The target was a bacterial N-acetyltransferase domain-containing protein.

Target sequence: MANQLHLREAKLTDVDLIFEWSNDQLVREQSFNADIIVYEPHCDWFTHKLNDKNSLLYILESDNRPASFLRIDVKTDNATIGVLIAQQFRGKGLASVSISKGVADYFKFNSLPILASIKKQNIASIKSFEKAGFSYLRDAEINQIDSVVYQIIKE

Starting minibinder sequence: NREARKRLAEEILELIRKLFRIRYALKQRLKKVQKRKAKKNKDGDDDGGGEDSEEIEELEEEIEELDEEIEDAFEELKRLDQ

In silico complex, binder last:
Amino acid sequence: MANQLHLREAKLTDVDLIFEWSNDQLVREQSFNADIIVYEPHCDWFTHKLNDKNSLLYILESDNRPASFLRIDVKTDNATIGVLIAQQFRGKGLASVSISKGVADYFKFNSLPILASIKKQNIASIKSFEKAGFSYLRDAEINQIDSVVYQIIKE
Amino acid sequence: NREARKRLAEEILELIRKLFRIRYALKQRLKKVQKRKAKKNKDGDDDGGGEDSEEIEELEEEIEELDEEIEDAFEELKRLDQ
């Protein structure tokens, strides 16, 4: 039951596992863009993101096995956050752990609030962010989809 | 100068893209060979797996070499942006 959970920075050779996780049907359905991800644009995007000093990309490992991808994008007035969990690791509370560890790391060097934009239907994601200390901020409409925005502020 | 560094960075990005394409193809081939070997083992035809085992080792080595090349190219890209 007590797995060793370690958050590390993503690296370029994580490209394929993130590609496969991102193309999982459940992940696509909960995304604001449900289109199947194409490999070459994904690689270009990932290389750019890894080289972008305003992008914080993390992998959560459970007993040395990659389980979750977390992204924090720093902007002018806030940062935004997204998380996904590999299929075989779902239902184990790992999303909230990934979020909490990444948020703690972000606040070491940043002070702007972090916003999570979540489809209203994605109850699991809402609960994971609440458990990680995010609070409801407002309703929103994103790509004509009913959504909520949750926020965490540096203490 | 800044323009020369931008052009070189674009060339390195294109190299990384090409290396990813090759790496992905090799990983798909590796999966096929691994499935073929597993099928032969299930049927008790263990001796027929020697050629597959050599191909798996060769593919794994090629992928490792590509990973090194990709990391080297990425390190060069990072230096240009600093």

All structures and outcomes described here were computed, and none has been verified by measurement.

The mutant p.Arg17Lys was classified as neutral for predicted affinity. On the binder's first helix, Arg17 had both packed against and formed a salt bridge with target Asp44. Lysine kept only the bridge, suggesting that positive charge was the useful feature. The starting design remained the baseline.

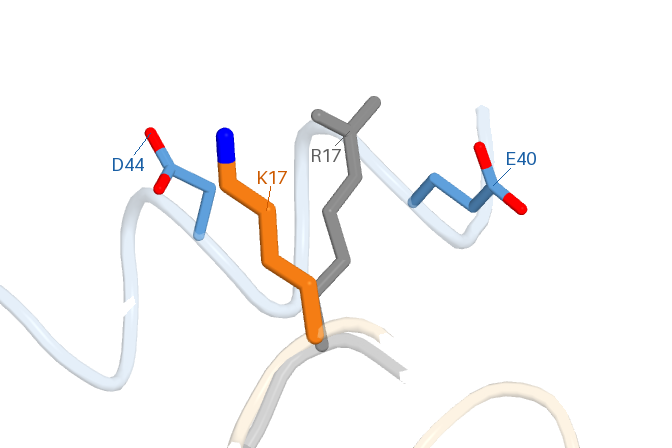
p.Arg17Lys near target Glu40 and Asp44, with the old side chain gray, the new one orange and target residues blue. Dashes in these pictures mark polar contacts in a single prediction; the text goes by what most predictions agree on, which may be fewer bonds.

The predicted binding call for p.Tyr24His was a gain. Tyr24, on the first helix, had lain against target Asp16 and Tyr39. Histidine kept the Tyr39 packing, while binder Arg17 stopped packing against target Asp44. A smaller, more polar ring may have suited the acidic surroundings, although the contacts alone did not explain the gain. This variant became the baseline.

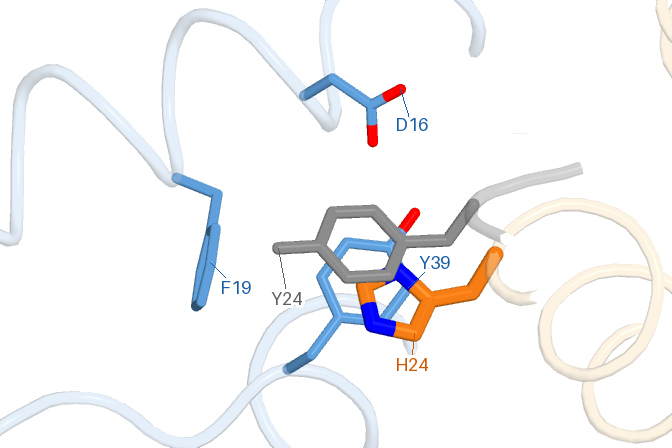
p.Tyr24His with target Asp16, Phe19 and Tyr39.

As a result of p.Ile16Tyr + p.His24Phe + p.Phe74Tyr, predicted affinity fell sharply. The binder could no longer be placed reliably on the target. In the baseline, Ile16 had touched target Thr47, His24 had met target Tyr39, and Phe74, on the second helix, had rested against target Leu12, Thr47, Leu50 and Asn51. Larger side chains may have crowded this surface, but no single change could be blamed, and none was kept.

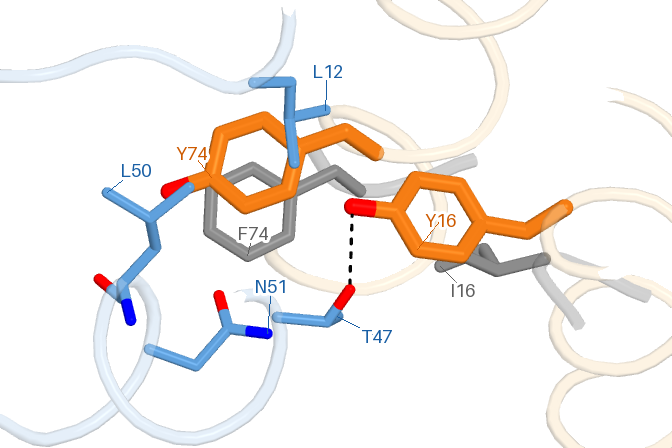
p.Ile16Tyr and p.Phe74Tyr with target Leu12, Thr47, Leu50 and Asn51.

If tested, p.Leu77Phe was expected to come out level with the baseline. On the second helix, the ring extended leucine's contact with target Asn51 to Thr47. Binder Arg23 and Lys78 gained contacts with target Thr13 and Asn51, respectively, but binder Ile16 left Thr47 and Lys27 lost its salt bridge to target Asp16. These shifts may have cancelled out, and leucine stayed.

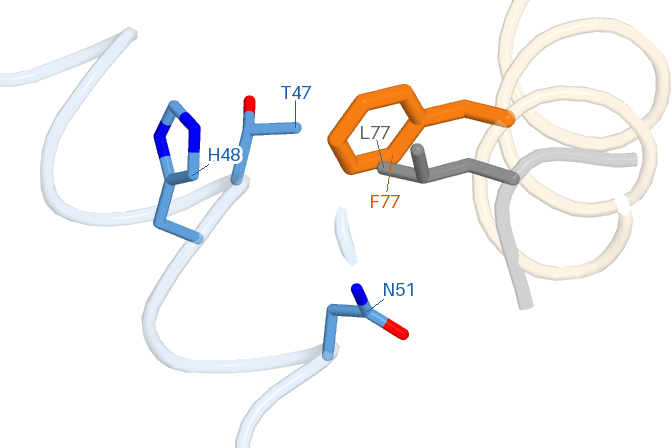
p.Leu77Phe with target Thr47, His48 and Asn51.

The p.Arg17Lys + p.Leu77Ala variant was predicted to bind less avidly than the baseline. Lys17 now packed against target Asp44 without the salt bridge, and alanine gave up leucine's contact with target Asn51. Since lysine alone had been tolerated earlier, the shortened side chain at 77 was a plausible cause, though the lost bridge could also have mattered. Both changes were dropped.

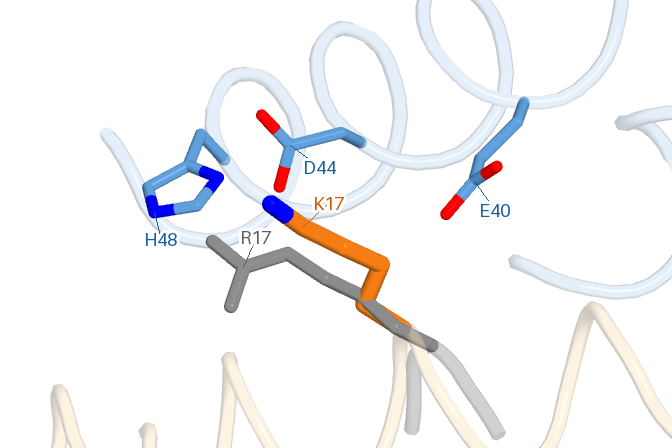
p.Arg17Lys with target Glu40, Asp44 and His48.

The mutant p.Arg21His + p.Lys31Arg + p.Lys78Met was classified as reducing predicted affinity. Shorter and mostly uncharged, His21 lost the first helix's packing and salt bridge with target Glu40. Further along, Arg31 preserved the bridge to target Glu20, while Met78, like lysine, only grazed target Asn51. Binder Arg23 gained contact with target Thr13, and Lys27 lost its bridge to target Asp16. Weaker charge pairing probably contributed, and the baseline stood.

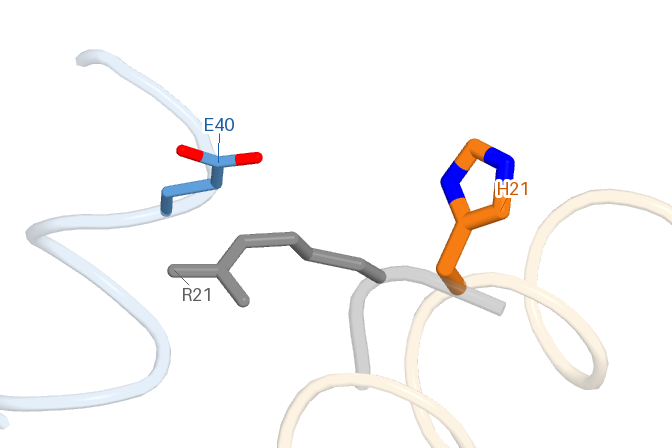
p.Arg21His with target Glu40.

The predicted binding call for p.Phe74Tyr + p.Leu77Ile + p.Lys78Arg was a large loss. No dependable bound arrangement emerged, so new contacts could not be read. All three positions lay on the second helix near target Asn51. Tyr74 was shared with the earlier large loss, hinting that its hydroxyl fitted poorly by target Leu12 and Leu50. The variant was set aside.

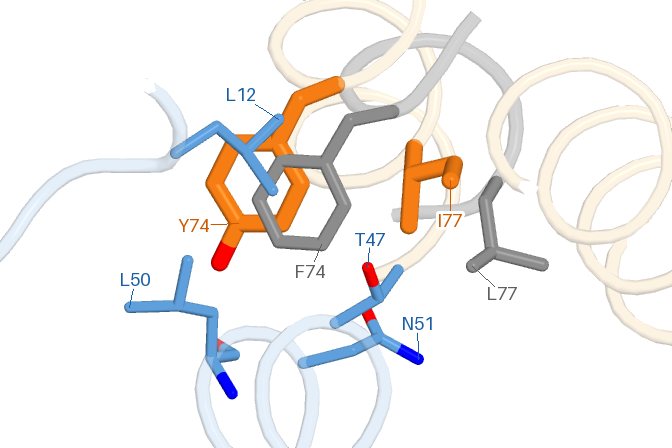
p.Phe74Tyr and p.Leu77Ile with target Leu12, Thr47, Leu50 and Asn51.

As a result of p.Lys78Leu, predicted affinity decreased. Leucine packed against target Asn51, which lysine had only brushed, so the contacts did not explain the loss. A charged side chain may simply have suited this polar edge better. Lys78 was retained.

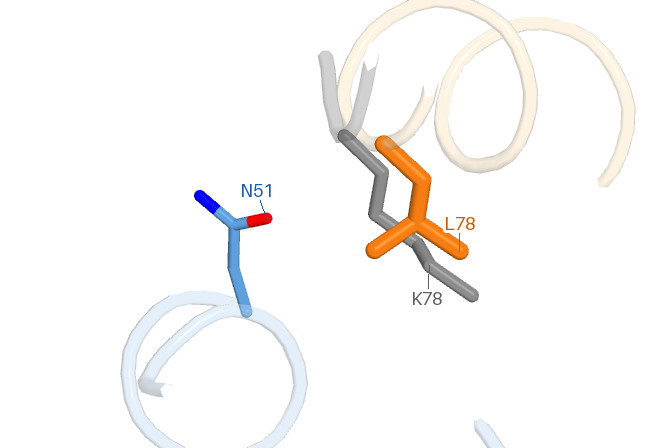
p.Lys78Leu with target Asn51.

If tested, p.Phe20Leu + p.Asp67Asn was expected to come out far ahead of the baseline. On the first helix, Leu20 kept phenylalanine's packing against target Val15 and Cys43, released Leu12, and gained a backbone-mediated hydrogen bond with target Tyr39. On the second, Asn67 still lay against target Thr13. Binder Ile16 now reached target Leu12, Arg17 packed against target Asp44 again, and Arg23 hydrogen-bonded to the Thr13 backbone, while binder Arg21 and Leu77 lost packing. The smaller leucine may have let the helix settle, and asparagine removed a negative charge facing an acidic target. Their contributions were not separated, and both entered the baseline.

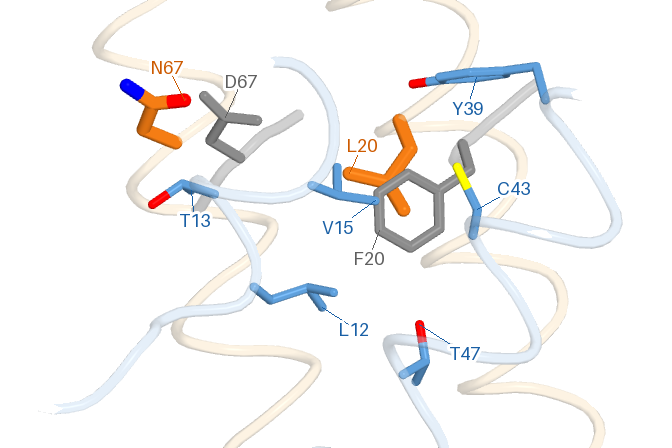
p.Phe20Leu and p.Asp67Asn with target Leu12, Thr13, Val15, Tyr39, Cys43 and Thr47.

The p.Glu71Asp + p.Leu77Phe variant was predicted to bind about as well as the baseline. On the second helix, the shorter Asp71 largely withdrew from target Thr13, while Phe77 turned glancing contacts with target Thr47 and Asn51 into packing. Binder Leu13 also reached Thr47. Extra contact here again brought no net benefit, and neither change was adopted.

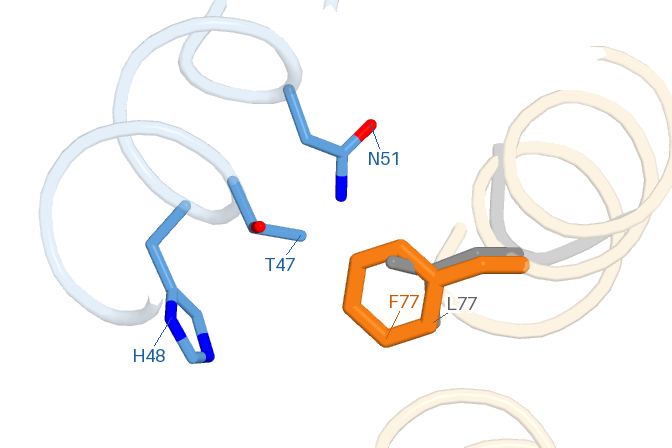
p.Leu77Phe with target Thr47, His48 and Asn51.

The mutant p.Leu26Tyr + p.Lys27Thr + p.Leu77Phe was classified as neutral for predicted affinity. Position 26, on the first helix, stayed clear of the target. Thr27 surrendered lysine's packing and salt bridge with target Asp16, and Phe77 again covered target Thr47 and Asn51. Binder Leu20 replaced Ile16 against target Leu12, and Lys78 leaned on Asn51. The Lys27 bridge appeared dispensable in this combination, and the baseline was unchanged.

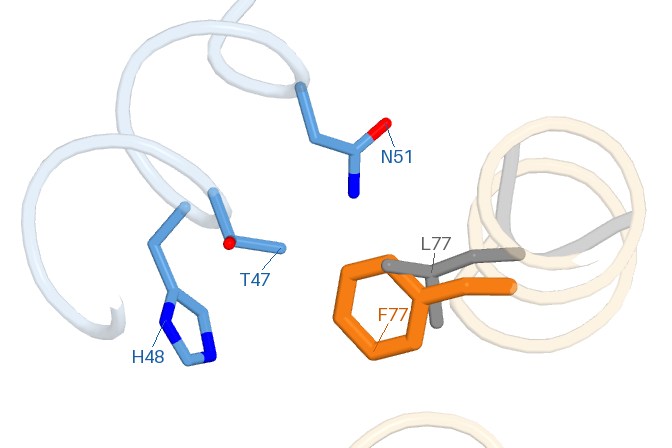
p.Leu77Phe with target Thr47, His48 and Asn51.

The predicted binding call for p.Glu10Ala was no change. Neither side chain at this first-helix position made lasting contact with the target, which probably explained the indifference. Glu10 stayed.

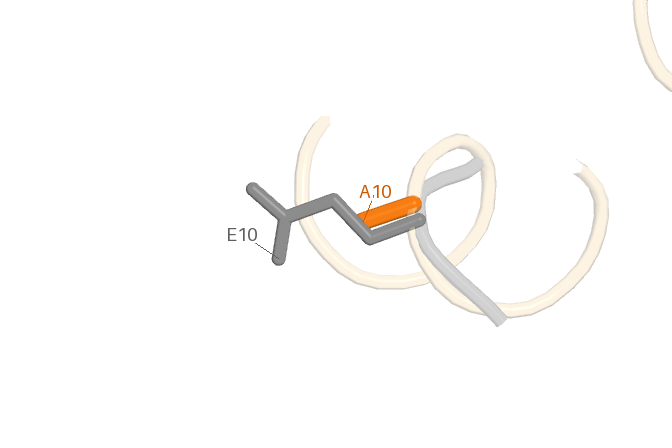
p.Glu10Ala, with no target residue close enough to be drawn.

With p.Lys27Tyr, predicted affinity held. Tyrosine lost the salt bridge to target Asp16 but still packed there, and it added packing and a hydrogen bond with target Glu20. Binder Lys31 also packed against Glu20 and Leu20 reached target Leu12, while binder Leu13 left target His48. A long hydrogen-bond donor apparently could stand in for the charge, but it was not carried forward.

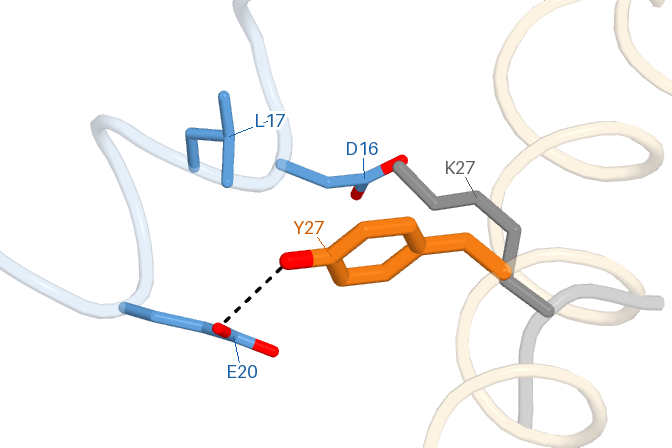
p.Lys27Tyr with target Asp16, Leu17 and Glu20.

If tested, p.Arg23Lys + p.Lys27Val was expected to come out behind the baseline. On the first helix, Lys23 kept the hydrogen bond to the target Thr13 backbone but lost arginine's packing there and its salt bridge to target Asp16. Val27 scarcely reached Asp16, leaving it without either positive partner. New packing between binder His24 and target Phe19 apparently did not compensate, and both changes were dropped.

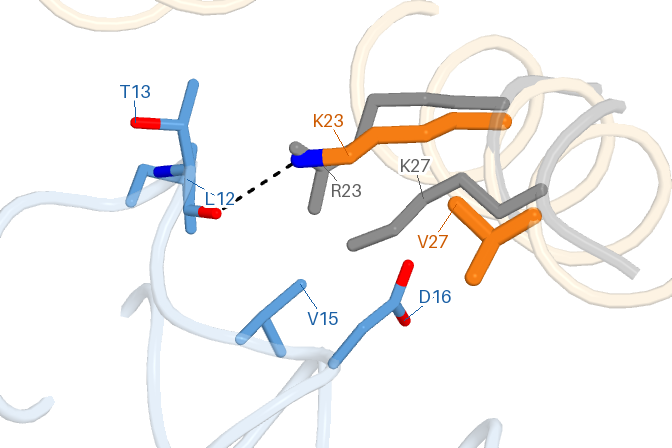
p.Arg23Lys and p.Lys27Val with target Leu12, Thr13, Val15 and Asp16.

The p.Arg23Lys + p.Asp81Thr variant was predicted to bind less avidly than the baseline. Lys23 again kept only its backbone bond to target Thr13. At the end of the second helix, Thr81 preserved aspartate's hydrogen bond to target Asn51, which binder Gln82 also engaged. Binder His24 lost a hydrogen bond to target Asp16, and Leu13 left target His48. The repeated loss suggested that arginine's broad guanidinium group was needed to span Thr13 and Asp16. The baseline stood.

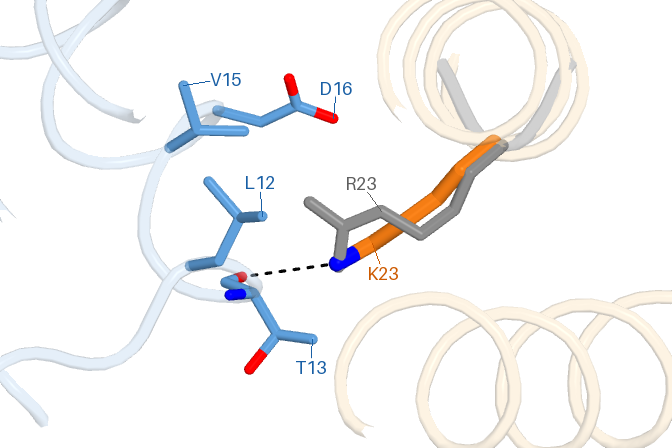
p.Arg23Lys with target Leu12, Thr13, Val15 and Asp16.

The mutant p.Lys31Phe + p.Asn67Ser + p.Phe74Tyr was classified as greatly reducing predicted affinity. Phe31 lost the salt bridge to target Glu20, and Ser67 made only slight contact with target Thr13. Tyr74 still packed against target Leu12 and Leu50, but traded packing on target Thr47 and Asn51 for hydrogen bonds to the Leu50 and Asn51 backbone. Binder Leu13 left target His48. Tyrosine again looked a poor fit, although the other changes could have contributed. Nothing was kept.

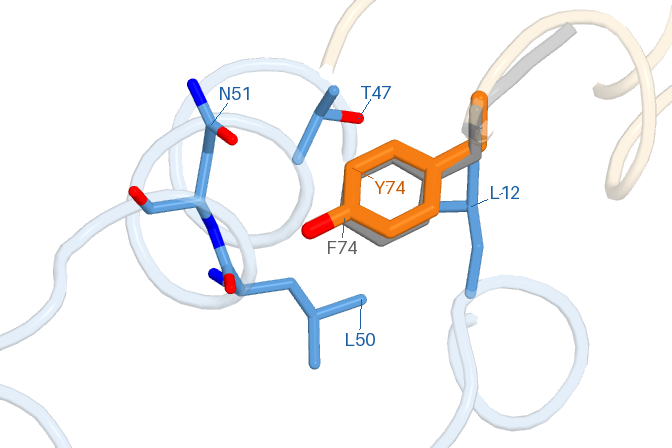
p.Phe74Tyr with target Leu12, Thr47, Leu50 and Asn51.

The predicted binding call for p.Glu68Pro + p.Arg79Glu + p.Asp81Thr was a gain. Positions 68 and 79, on the second helix, had no stable target contact before or after, and Thr81 kept the hydrogen bond to target Asn51. Binder Arg17 lost packing on target Asp44, and His24 lost its hydrogen bond to target Asp16. The contacts did not account for the gain, particularly as proline usually disturbs helices. All three changes entered the baseline.

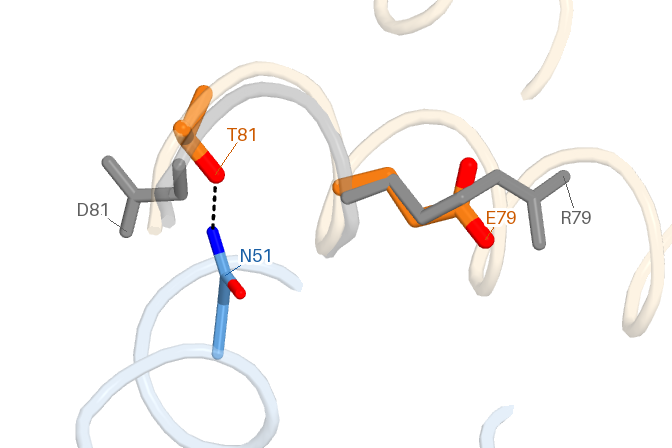
p.Arg79Glu and p.Asp81Thr with target Asn51.

With p.Gly49Thr + p.Glu71Asp, predicted affinity held. Position 49, in the second helix, remained away from the target. Asp71 gave up glutamate's hydrogen bond and packing with target Thr13, suggesting that these mattered little. Neither change was retained.

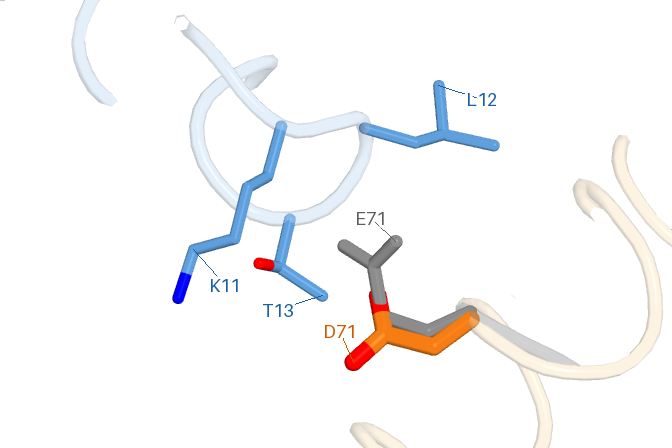
p.Glu71Asp with target Lys11, Leu12 and Thr13.

The best design overall carried p.Phe20Leu + p.Tyr24His + p.Asp67Asn + p.Glu68Pro + p.Arg79Glu + p.Asp81Thr. It was predicted to bind far better than the starting design, with a confidently modelled interface.

Final sequence: NREARKRLAEEILELIRKLLRIRHALKQRLKKVQKRKAKKNKDGDDDGGGEDSEEIEELEEEIEELNPEIEDAFEELKELTQ

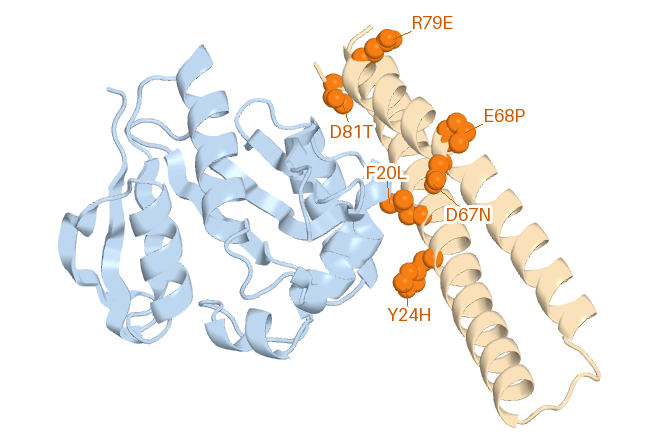
The final complex, with the target pale blue, the binder pale orange and side chains that differ from the start as orange spheres.

Overall, the predictions favored a closely fitted nonpolar core bordered by positive charge. Binder Ile16 and Ile70 covered target Leu12, Leu20 met target Val15 and Cys43, and Phe74 lay against target Leu12, Thr47, Leu50 and Asn51. Histidine was preferred to tyrosine at binder position 24, beside target Tyr39. Long basic side chains matched the target's acids: binder Arg17 with Asp44, Arg21 with Glu40, Arg23 and Lys27 with Asp16, and Lys31 with Glu20. Of these, positions 17 and 27 each tolerated a substitution on its own. The favored polar partners were binder Asn67 and Glu71 at target Thr13, and binder Thr81 at target Asn51.

The predictions argued against leucine at binder position 78 and, from combined changes only, against tyrosine at 74, lysine at 23, alanine at 77, and removing the positive charge at 21 or 31. Phenylalanine at 77 repeatedly added contact without improving predicted binding, so fit and charge pairing appeared to matter more than extra bulk.